# Minibinder mutations against a Nostoc endo-1,4-beta-xylanase

The target is endo-1,4-beta-xylanase from Nostoc sp., possibly one domain of it.

Target sequence: MPVTKLYFRLPTSDFFNNLGVKPIISELDIIIDFPLPSTIQKLDQMVADNYKRYLDLCFAADVDTVITWGITDKYSWIFDPNYLPATFQANQSAQQFLRPLPYDRNLQPKLARNAIAQAFQRAT

Starting binder sequence: VSPVEALLALLGVDVADLEDISDDPRRRRYRRPDGSIVTLAMRRGILRSTLQPADPSANDVEVELPLDANGRPIRVILRLRPR

The predicted pose of the binder on its target:
């Protein structure tokens, strides 16, 4: 069975200053690592499913603040050479599968946008 | 889609459904069909919106979209706020 890997970014400074403060999630984005699905549509569904799973777990753990690492794939930090995973550096055509944020490069919503909105609605 | 529409959609808000009930020029207020209240304001490059559910026992949801010097969104901050 192929194993799908996820990347999160969590706040590093919160645990030093979190006396009396709940943990927060910062710099959240979702990357699906190799092996990649056959289509962008399947990739976007996997990203959305992982936003749902992760956020539902966080809200069940009483996290109340989530910070995404951008809103649109157009400006995602994942494309910075310092952050781009080595497996995607080695395979430029696979970079089209890096779609970690709620909106695509043309500012159109992806399934992840709905997953985020619905997770917050369930938590209210 | 505009930054405002993108931000409201993250709250589950469809702008086509909103009744404008604004009474303050510094912010926009809207009522949804289910009675929940949406506010929208911009201050110092931060686009902010709050969804107050009609159920008084439910948490509010707050979304902020900070923009950089070029008007680009750099992150989305979503919060659950108890009333």
């Amino acid at each position: 069975m192929p194993v799908t890997k996820l990347y999160f970014r969590l706040p590093t400074s919160d645990f030093f200053n979190n006396l009396g403060v709940k943990p927060i999630i910062s710099e959240l984005d979702i990357i699906i690592d190799f092996p990649l699905p056959s289509t962008i549509q399947k990739l976007d569904q996997m990203v959305a499913d992982n936003y749902k799973r992760y956020l539902d777990l966080c809200f069940a753990a009483d996290v109340d603040t989530v910070i995404t690492w951008g809103i649109t794939d157009k400006y995602s930090w994942i494309f910075d050479p310092n952050y781009l995973p080595a497996t995607f550096q080695a395979n430029q055509s696979a970079q089209q599968f890096l779609r970690p944020l709620p909106y695509d490069r043309n500012l159109q919503p992806k399934l992840a946008r709905n997953a985020i909105a619905q997770a917050f609605q369930r938590a209210t | 889609v505009s930054p405002v529409e993108a931000l409201l959609a993250l709250l589950g808000v469809d702008v086509a459904d909103l009744e404008d009930i604004s009474d303050d020029p510094r912010r926009r207020r809207y009522r949804r069909p289910d009675g929940s209240i949406v506010t929208l304001a911009m201050r110092r490059g931060i686009l902010r919106s709050t969804l107050q559910p009609a159920d008084p026992s439910a948490n509010d949801v707050e979304v902020e979209l900070p923009l950089d010097a070029n008007g680009r969104p750099i992150r989305v901050i979503l919060r659950l706020r108890p009333r």

All structures and changes in binding described here come from computation, and none has been measured.

## The binder's first helix and sixth strand

The first mutant carries L11I, in the binder's first helix, where Leu11 hydrogen-bonds through its backbone to the target's Gln121. The change is computed to be strongly favorable, and the mutant becomes the working design. Ile11 only grazes the target's Ala117, while binder Leu80 gains contact with Asp64 and some packing on Phe120 and Ile116 is lost. These contacts do not explain so large a gain.

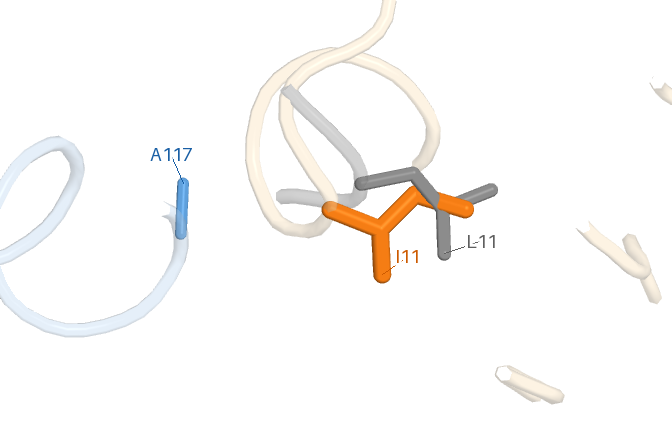
L11I beside the target's Ala117, with the old side chain gray, the new one orange and target residues blue. In every panel, a dashed line is a polar contact in that particular model; the text follows the consensus of the predictions, so the two can differ.

V1P and L78M come together. Binder Val1 brushes the target's Tyr103, Leu107 and Gln108, while Leu78, in the sixth strand, pairs backbones with Val66 and packs on Phe120. The pair is computed to be favorable and is carried forward. Pro1 settles on Leu107, and Met78 keeps the old contacts while also packing against Val66 and Ile116. Flexible methionine may fill this hydrophobic patch better, though proline could contribute too.

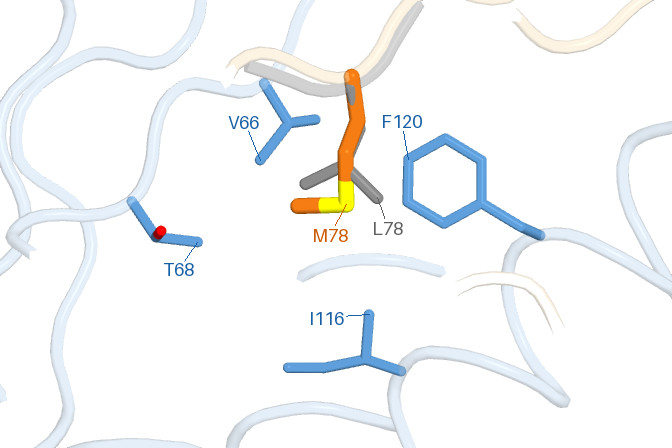
L78M with the target's Val66, Thr68, Ile116 and Phe120.

The next mutant combines L10F and I77V. Binder Leu10 lies against the target's Pro102, Arg113 and Ile116 and shares a backbone hydrogen bond with Ala117; binder Ile77 rests on Ile67. The result is computed to be strongly unfavorable. Val77 still meets Ile67, and Phe10 adds Ile71 and Tyr103, but the Ala117 bond disappears, binder Ala6 leaves Tyr103, and Pro1 leaves Leu107. The larger ring may lever the helix out of place.

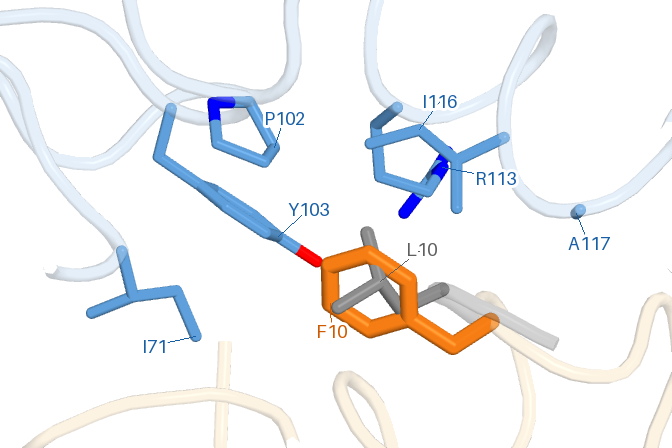
L10F among the target's Ile71, Pro102, Tyr103, Arg113, Ile116 and Ala117.

## The strand along Asp64 to Gly70

I77T alone alters the binder side chain resting on the target's Ile67. It is computed to be unfavorable. Thr77 keeps that contact, while binder Leu10 trades Arg113 for Ile71 and Tyr103. Threonine retains the branching that suits a strand, so the likely cost is a polar hydroxyl beside a hydrophobic partner.

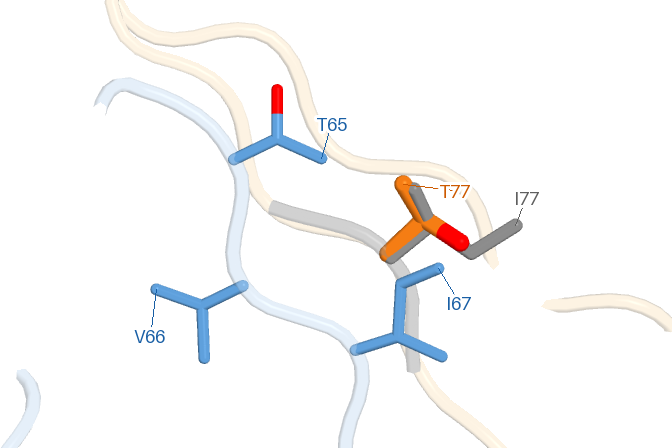
I77T with the target's Thr65, Val66 and Ile67.

P1V, I74M and V76A are tested together. Binder Pro1 packs on the target's Leu107, Ile74 bonds to the Gly70 backbone, and Val76 hydrogen-bonds to Thr68 while covering Ile71. This combination is computed to be unfavorable. Val1 moves to Tyr103, and Met74 touches the target's Tyr75 as binder Pro73 loses it. Ala76 keeps the hydrogen bonds but cannot reach Ile71, a plausible cost that cannot be separated from the other changes.

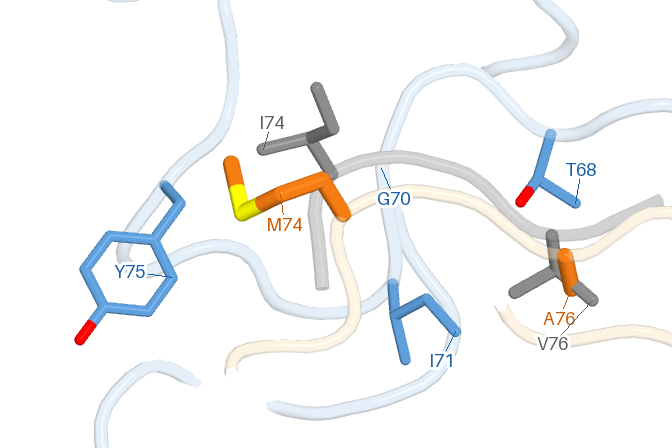
V76A and I74M with the target's Thr68, Gly70, Ile71 and Tyr75.

Another mutant joins R72F, V76Y and L80R. Binder Arg72 leans on the target's Tyr75, Val76 sits at Thr68 and Ile71, and Leu80 pairs with Asp64 while nestling among Phe59, Phe120 and Ala123. The set is computed to be highly unfavorable, and no reliable bound arrangement emerges. A charge in the hydrophobic pocket around position 80, or a bulky ring at 76, could each disrupt the strand pairing.

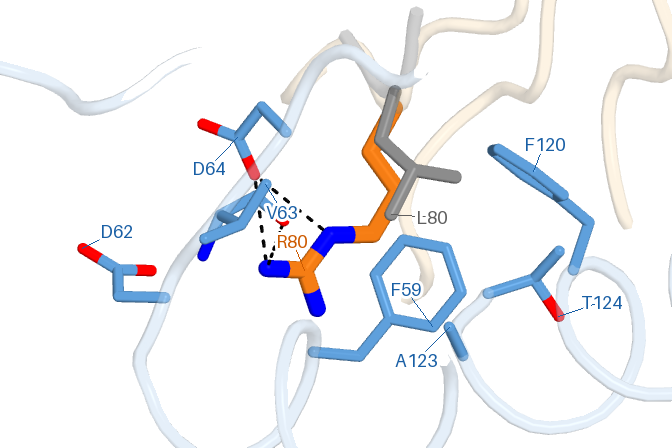
L80R with the target's Phe59, Asp62, Val63, Asp64, Phe120, Ala123 and Thr124.

## The loop by Thr124 and the helix by Tyr103

A9G, D20T and N59L span separate parts of the binder. Helical Ala9 packs on the target's Arg113, Asp20 has no lasting target contact, and loop residue Asn59 hydrogen-bonds to the Ala123 backbone and touches Thr124. Computed to be favorable, this mutant becomes the working design. Leu59 packs on Thr124 and bonds to its backbone, Thr20 stays clear of the target, and Gly9 makes only glancing contacts. Binder Ala6 gains Leu107, and Leu10 shifts from Arg113 and Ala117 toward Ile71 and Tyr103. Glycine may let the helix reseat, but no single mutation can be credited.

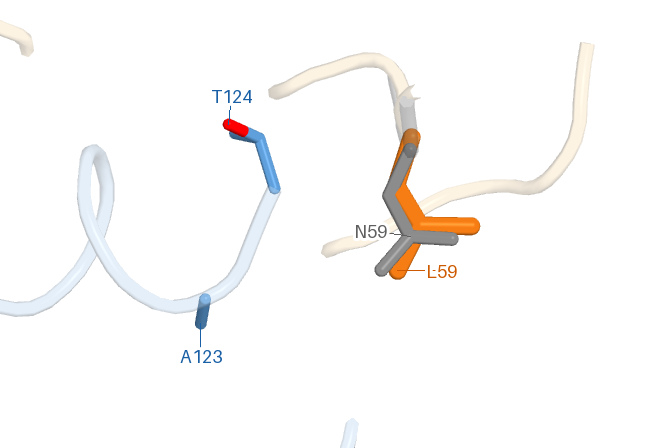
N59L beside the target's Ala123 and Thr124.

P53H replaces a binder loop proline that only skims the target's Thr124. The effect is computed to be neutral, and the working design is unchanged. His53 makes equally little contact, suggesting a peripheral position.

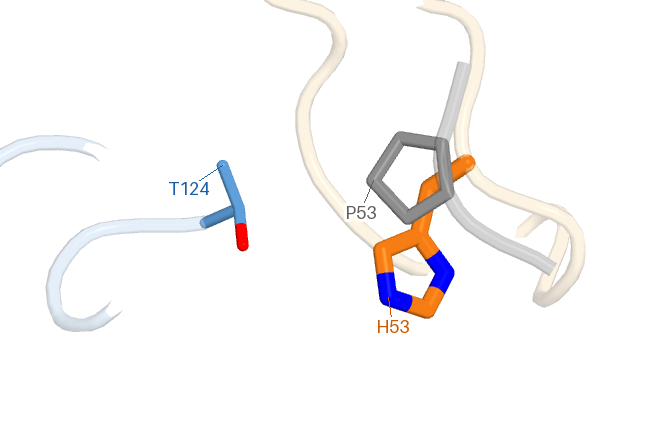
P53H near the target's Thr124.

A6V and G9M enlarge neighboring side chains on the helix. Binder Ala6 packs on the target's Tyr103 and Leu107, with a backbone hydrogen bond to Tyr103; Gly9 lies lightly against Tyr103, Arg113 and Ala117. Together they are computed to be strongly unfavorable, leaving the binder's placement uncertain. This helical face probably sits too close to the target to accept the combined bulk.

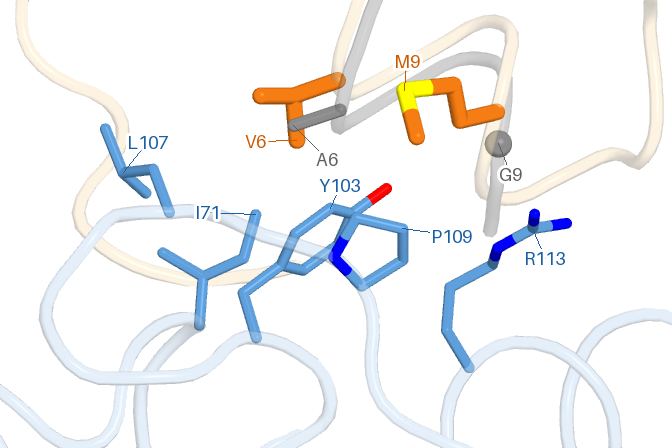
A6V and G9M with the target's Ile71, Tyr103, Leu107, Pro109 and Arg113.

A6G removes the binder methyl group facing the target's Tyr103 and Leu107, and L65R replaces a fifth-strand leucine that packs on Ile71. The mutant is computed to be strongly unfavorable, again without a dependable model of the complex. Glycine could cost packing and helix stability, while arginine brings charge to a hydrophobic contact. Either may be responsible.

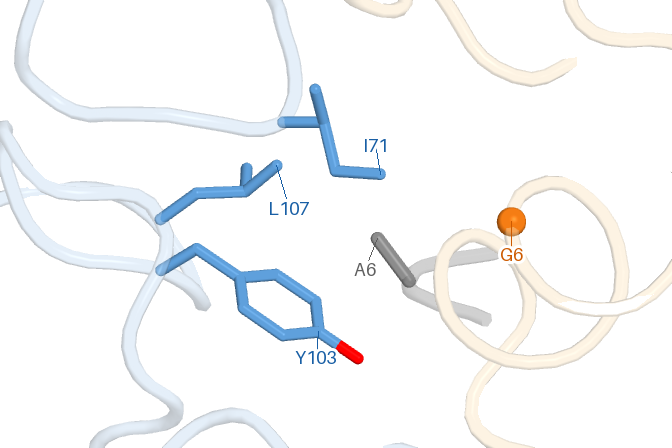
A6G, laid onto the earlier design's pose, with the target's Ile71, Tyr103 and Leu107.

## The rim at Leu107 and the loop by Gly70

P3L changes a binder helix residue with no persistent target contact, and I74L changes the loop residue bonded to the target's Gly70 backbone. These mutations are computed to be favorable, and both enter the working design. Leu3 reaches Leu107, binder Pro1 adds Gln108, and Leu74 preserves the Gly70 bond. Extra hydrophobic cover on Leu107 is the most visible explanation, although neither mutation is tested alone.

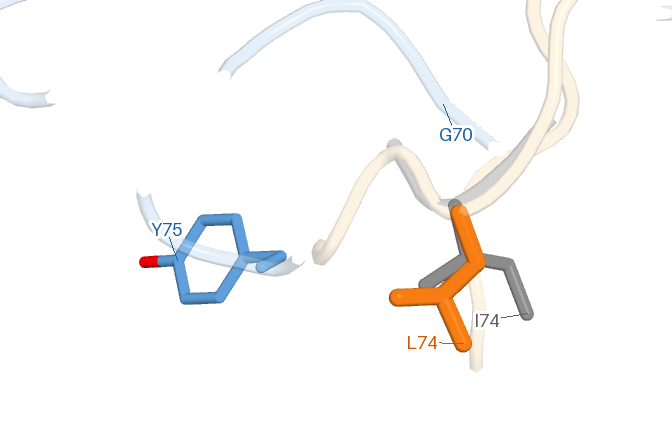
I74L with the target's Gly70 and Tyr75.

L7E is paired with I77V. Binder Leu7 scarcely reaches the target's Ile71, and Ile77 packs on Ile67. The outcome is computed to be about neutral, so neither is retained. Glu7 remains marginal and Val77 holds Ile67, while binder Leu74 gains Tyr75 and Leu80 gains Asp64. Valine's apparent tolerance here points to L10F as the likelier problem in the earlier mutant containing I77V.

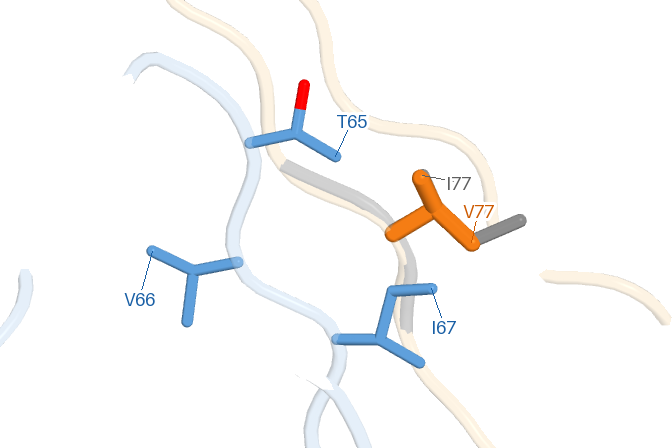
I77V with the target's Thr65, Val66 and Ile67.

L74E and V76I alter the entry to the sixth strand, where binder Leu74 bonds to the target's Gly70 and Val76 engages Thr68 and Ile71. The pair is computed to be strongly unfavorable. Glu74 loses the Gly70 bond. Ile76 keeps Ile71 and its backbone pairing with Thr68, but gives up the other hydrogen bonding to Thr68 and presses on Gly70. Crowding at 76, charge at 74, or both may pry this end of the strand away.

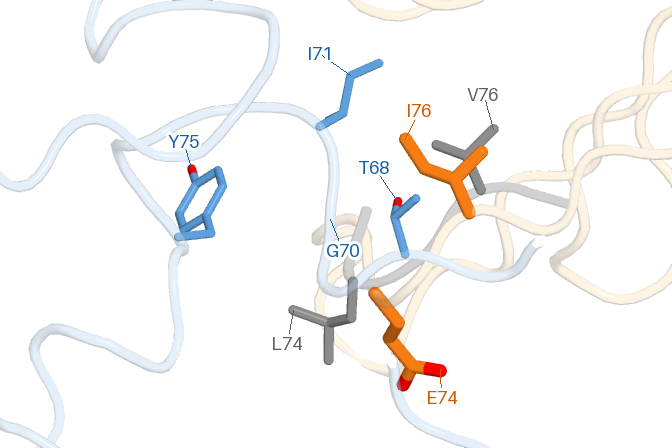
V76I and L74E with the target's Thr68, Gly70, Ile71 and Tyr75.

P1D and G9K introduce charges at binder Pro1, which packs on the target's Leu107 and Gln108, and at Gly9, which grazes Tyr103, Arg113 and Ala117. This mutant is computed to be highly unfavorable. Asp1 retains only faint contacts. Lys9 packs on Arg113 and bonds to it through the backbone, but binder Leu10 loses Ile71 and Tyr103. A long side chain at 9 may displace the helix, here also bringing like charges together, though the lost proline packing could matter as well.

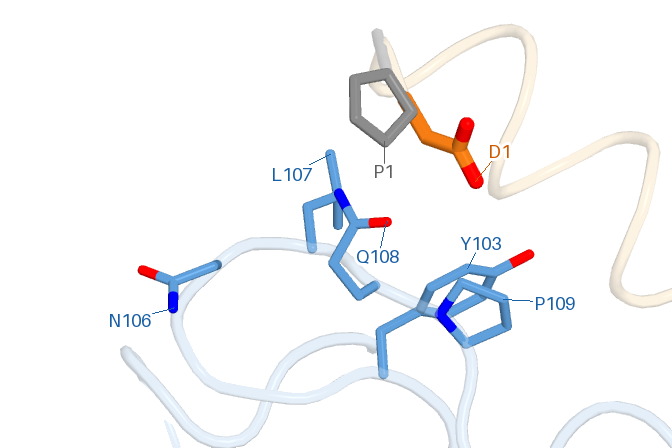
P1D with the target's Tyr103, Asn106, Leu107, Gln108 and Pro109.

S2W, I11M and R79K form the next mutant. Binder Ser2 and Ile11 lightly touch the target's Leu107 and Ala117 respectively, and Arg79 packs on Thr65. The combination is computed to be unfavorable. Trp2 spreads over Thr72, Tyr103 and Leu107 and hydrogen-bonds to the Leu107 backbone, but binder Pro1 and Leu3 lose their packing. Met11 and Lys79 touch what their predecessors did. Tryptophan may simply displace useful neighbors, and giving up Ile11 may also cost something.

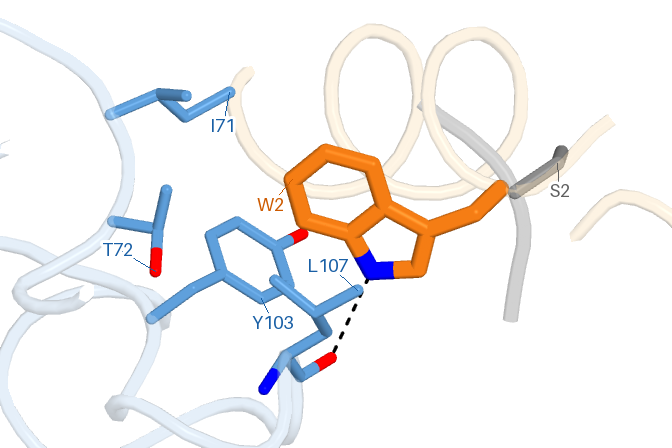
S2W with the target's Ile71, Thr72, Tyr103 and Leu107.

## The strand facing Thr65, Ile67 and Ile71

R79V shortens the binder side chain lying on the target's Thr65. It is computed to be neutral and is not adopted. Val79 only brushes Asp64 and Thr65, while binder Leu80 picks up packing on Asp64. Arginine's charge and reach appear dispensable.

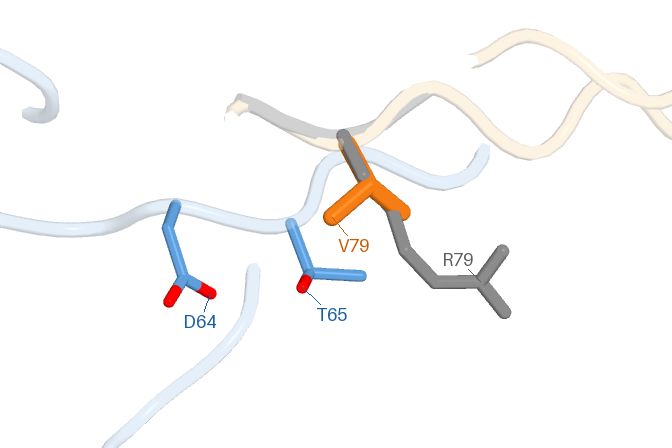
R79V with the target's Asp64 and Thr65.

I77L and R79K are conservative swaps at the binder residues touching the target's Ile67 and Thr65. Their joint effect is also computed to be neutral, leaving the working design as it is. Leu77 maintains the Ile67 contact, and Lys79 skims Asp64, Thr65 and Phe120. Position 77 seems to need aliphatic character more than a precise shape.

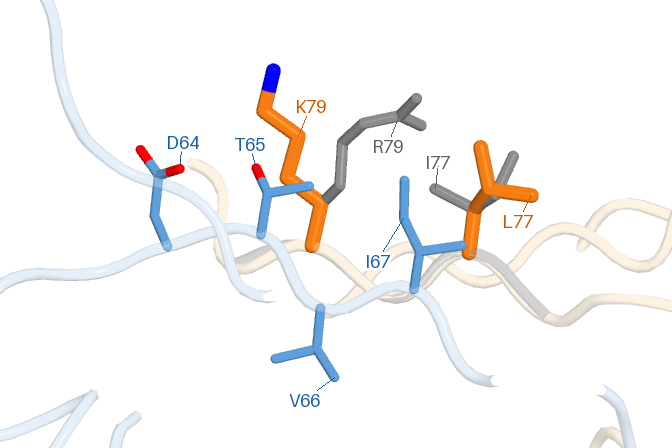
I77L and R79K with the target's Asp64, Thr65, Val66 and Ile67.

L65R returns alongside V76H. Both original binder residues pack on the target's Ile71, and Val76 also hydrogen-bonds to Thr68. The mutant is computed to be strongly unfavorable. Arg65 has no stable target contact. His76 keeps Ile71 and the backbone pairing but loses the other bonding to Thr68, while binder Arg72 leaves Tyr75 and Pro73 leaves Ile71. Larger, polar side chains probably break up the hydrophobic cluster around Ile71.

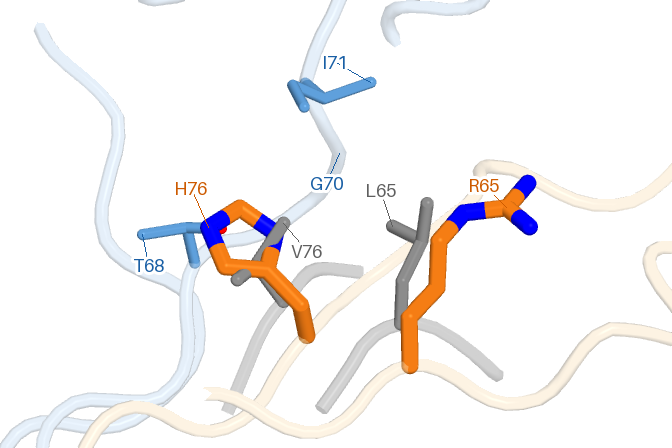
V76H and L65R with the target's Thr68, Gly70 and Ile71.

## What the target wants from a binder

The best design overall is the working design reached with P3L and I74L, which also carries V1P, A9G, L11I, D20T, N59L and L78M. Its interface is modelled with confidence, and the full set of mutations is computed to be strongly favorable relative to the start.

Final binder sequence: PSLVEALLGLIGVDVADLETISDDPRRRRYRRPDGSIVTLAMRRGILRSTLQPADPSALDVEVELPLDANGRPLRVIMRLRPR

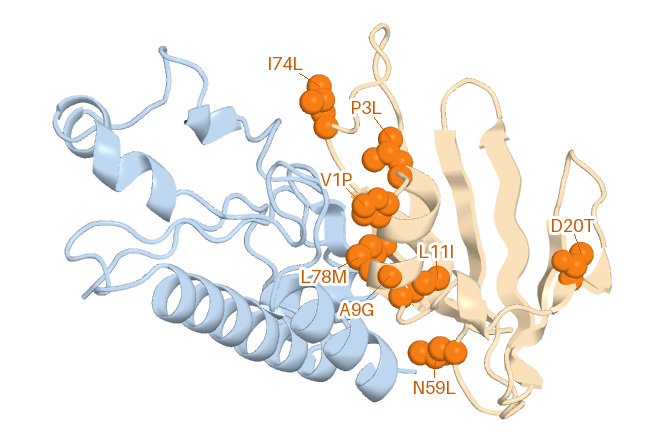
The whole final complex, with the target pale blue, the binder pale orange and side chains that differ from the start as orange spheres.

The predictions favor a binder strand that pairs with the target's backbone, with positions 74, 76, 78 and 80 meeting Gly70, Thr68, Val66 and Asp64. Its side chains should be hydrophobic and closely fitted: valine at 76 and leucine at 65 against Ile71, methionine at 78 against Ile116 and Phe120, and leucine at 80 among Phe59, Phe120 and Ala123. Position 77 appears to accept isoleucine, valine or leucine over Ile67, while 53 and 79 are permissive.

On the binder's helix, the predictions favor alanine at 6 and glycine at 9, leaving room for Leu10 to reach the target's Ile71, Pro102, Tyr103 and Ile116. Isoleucine at 11 gives the clearest individual predicted gain despite little direct contact. At the edges, binder Pro1 and Leu3 cover Leu107, and Leu59 meets Thr124.

The predictions argue against threonine at binder position 77 and, on evidence from combined mutations, against replacing Ala6 or Val76, adding bulk at 2, 9 or 10, or placing charge at 1, 9, 65, 74 or 80. A larger side chain can touch more of this target and still lower predicted binding, apparently by unseating its neighbors.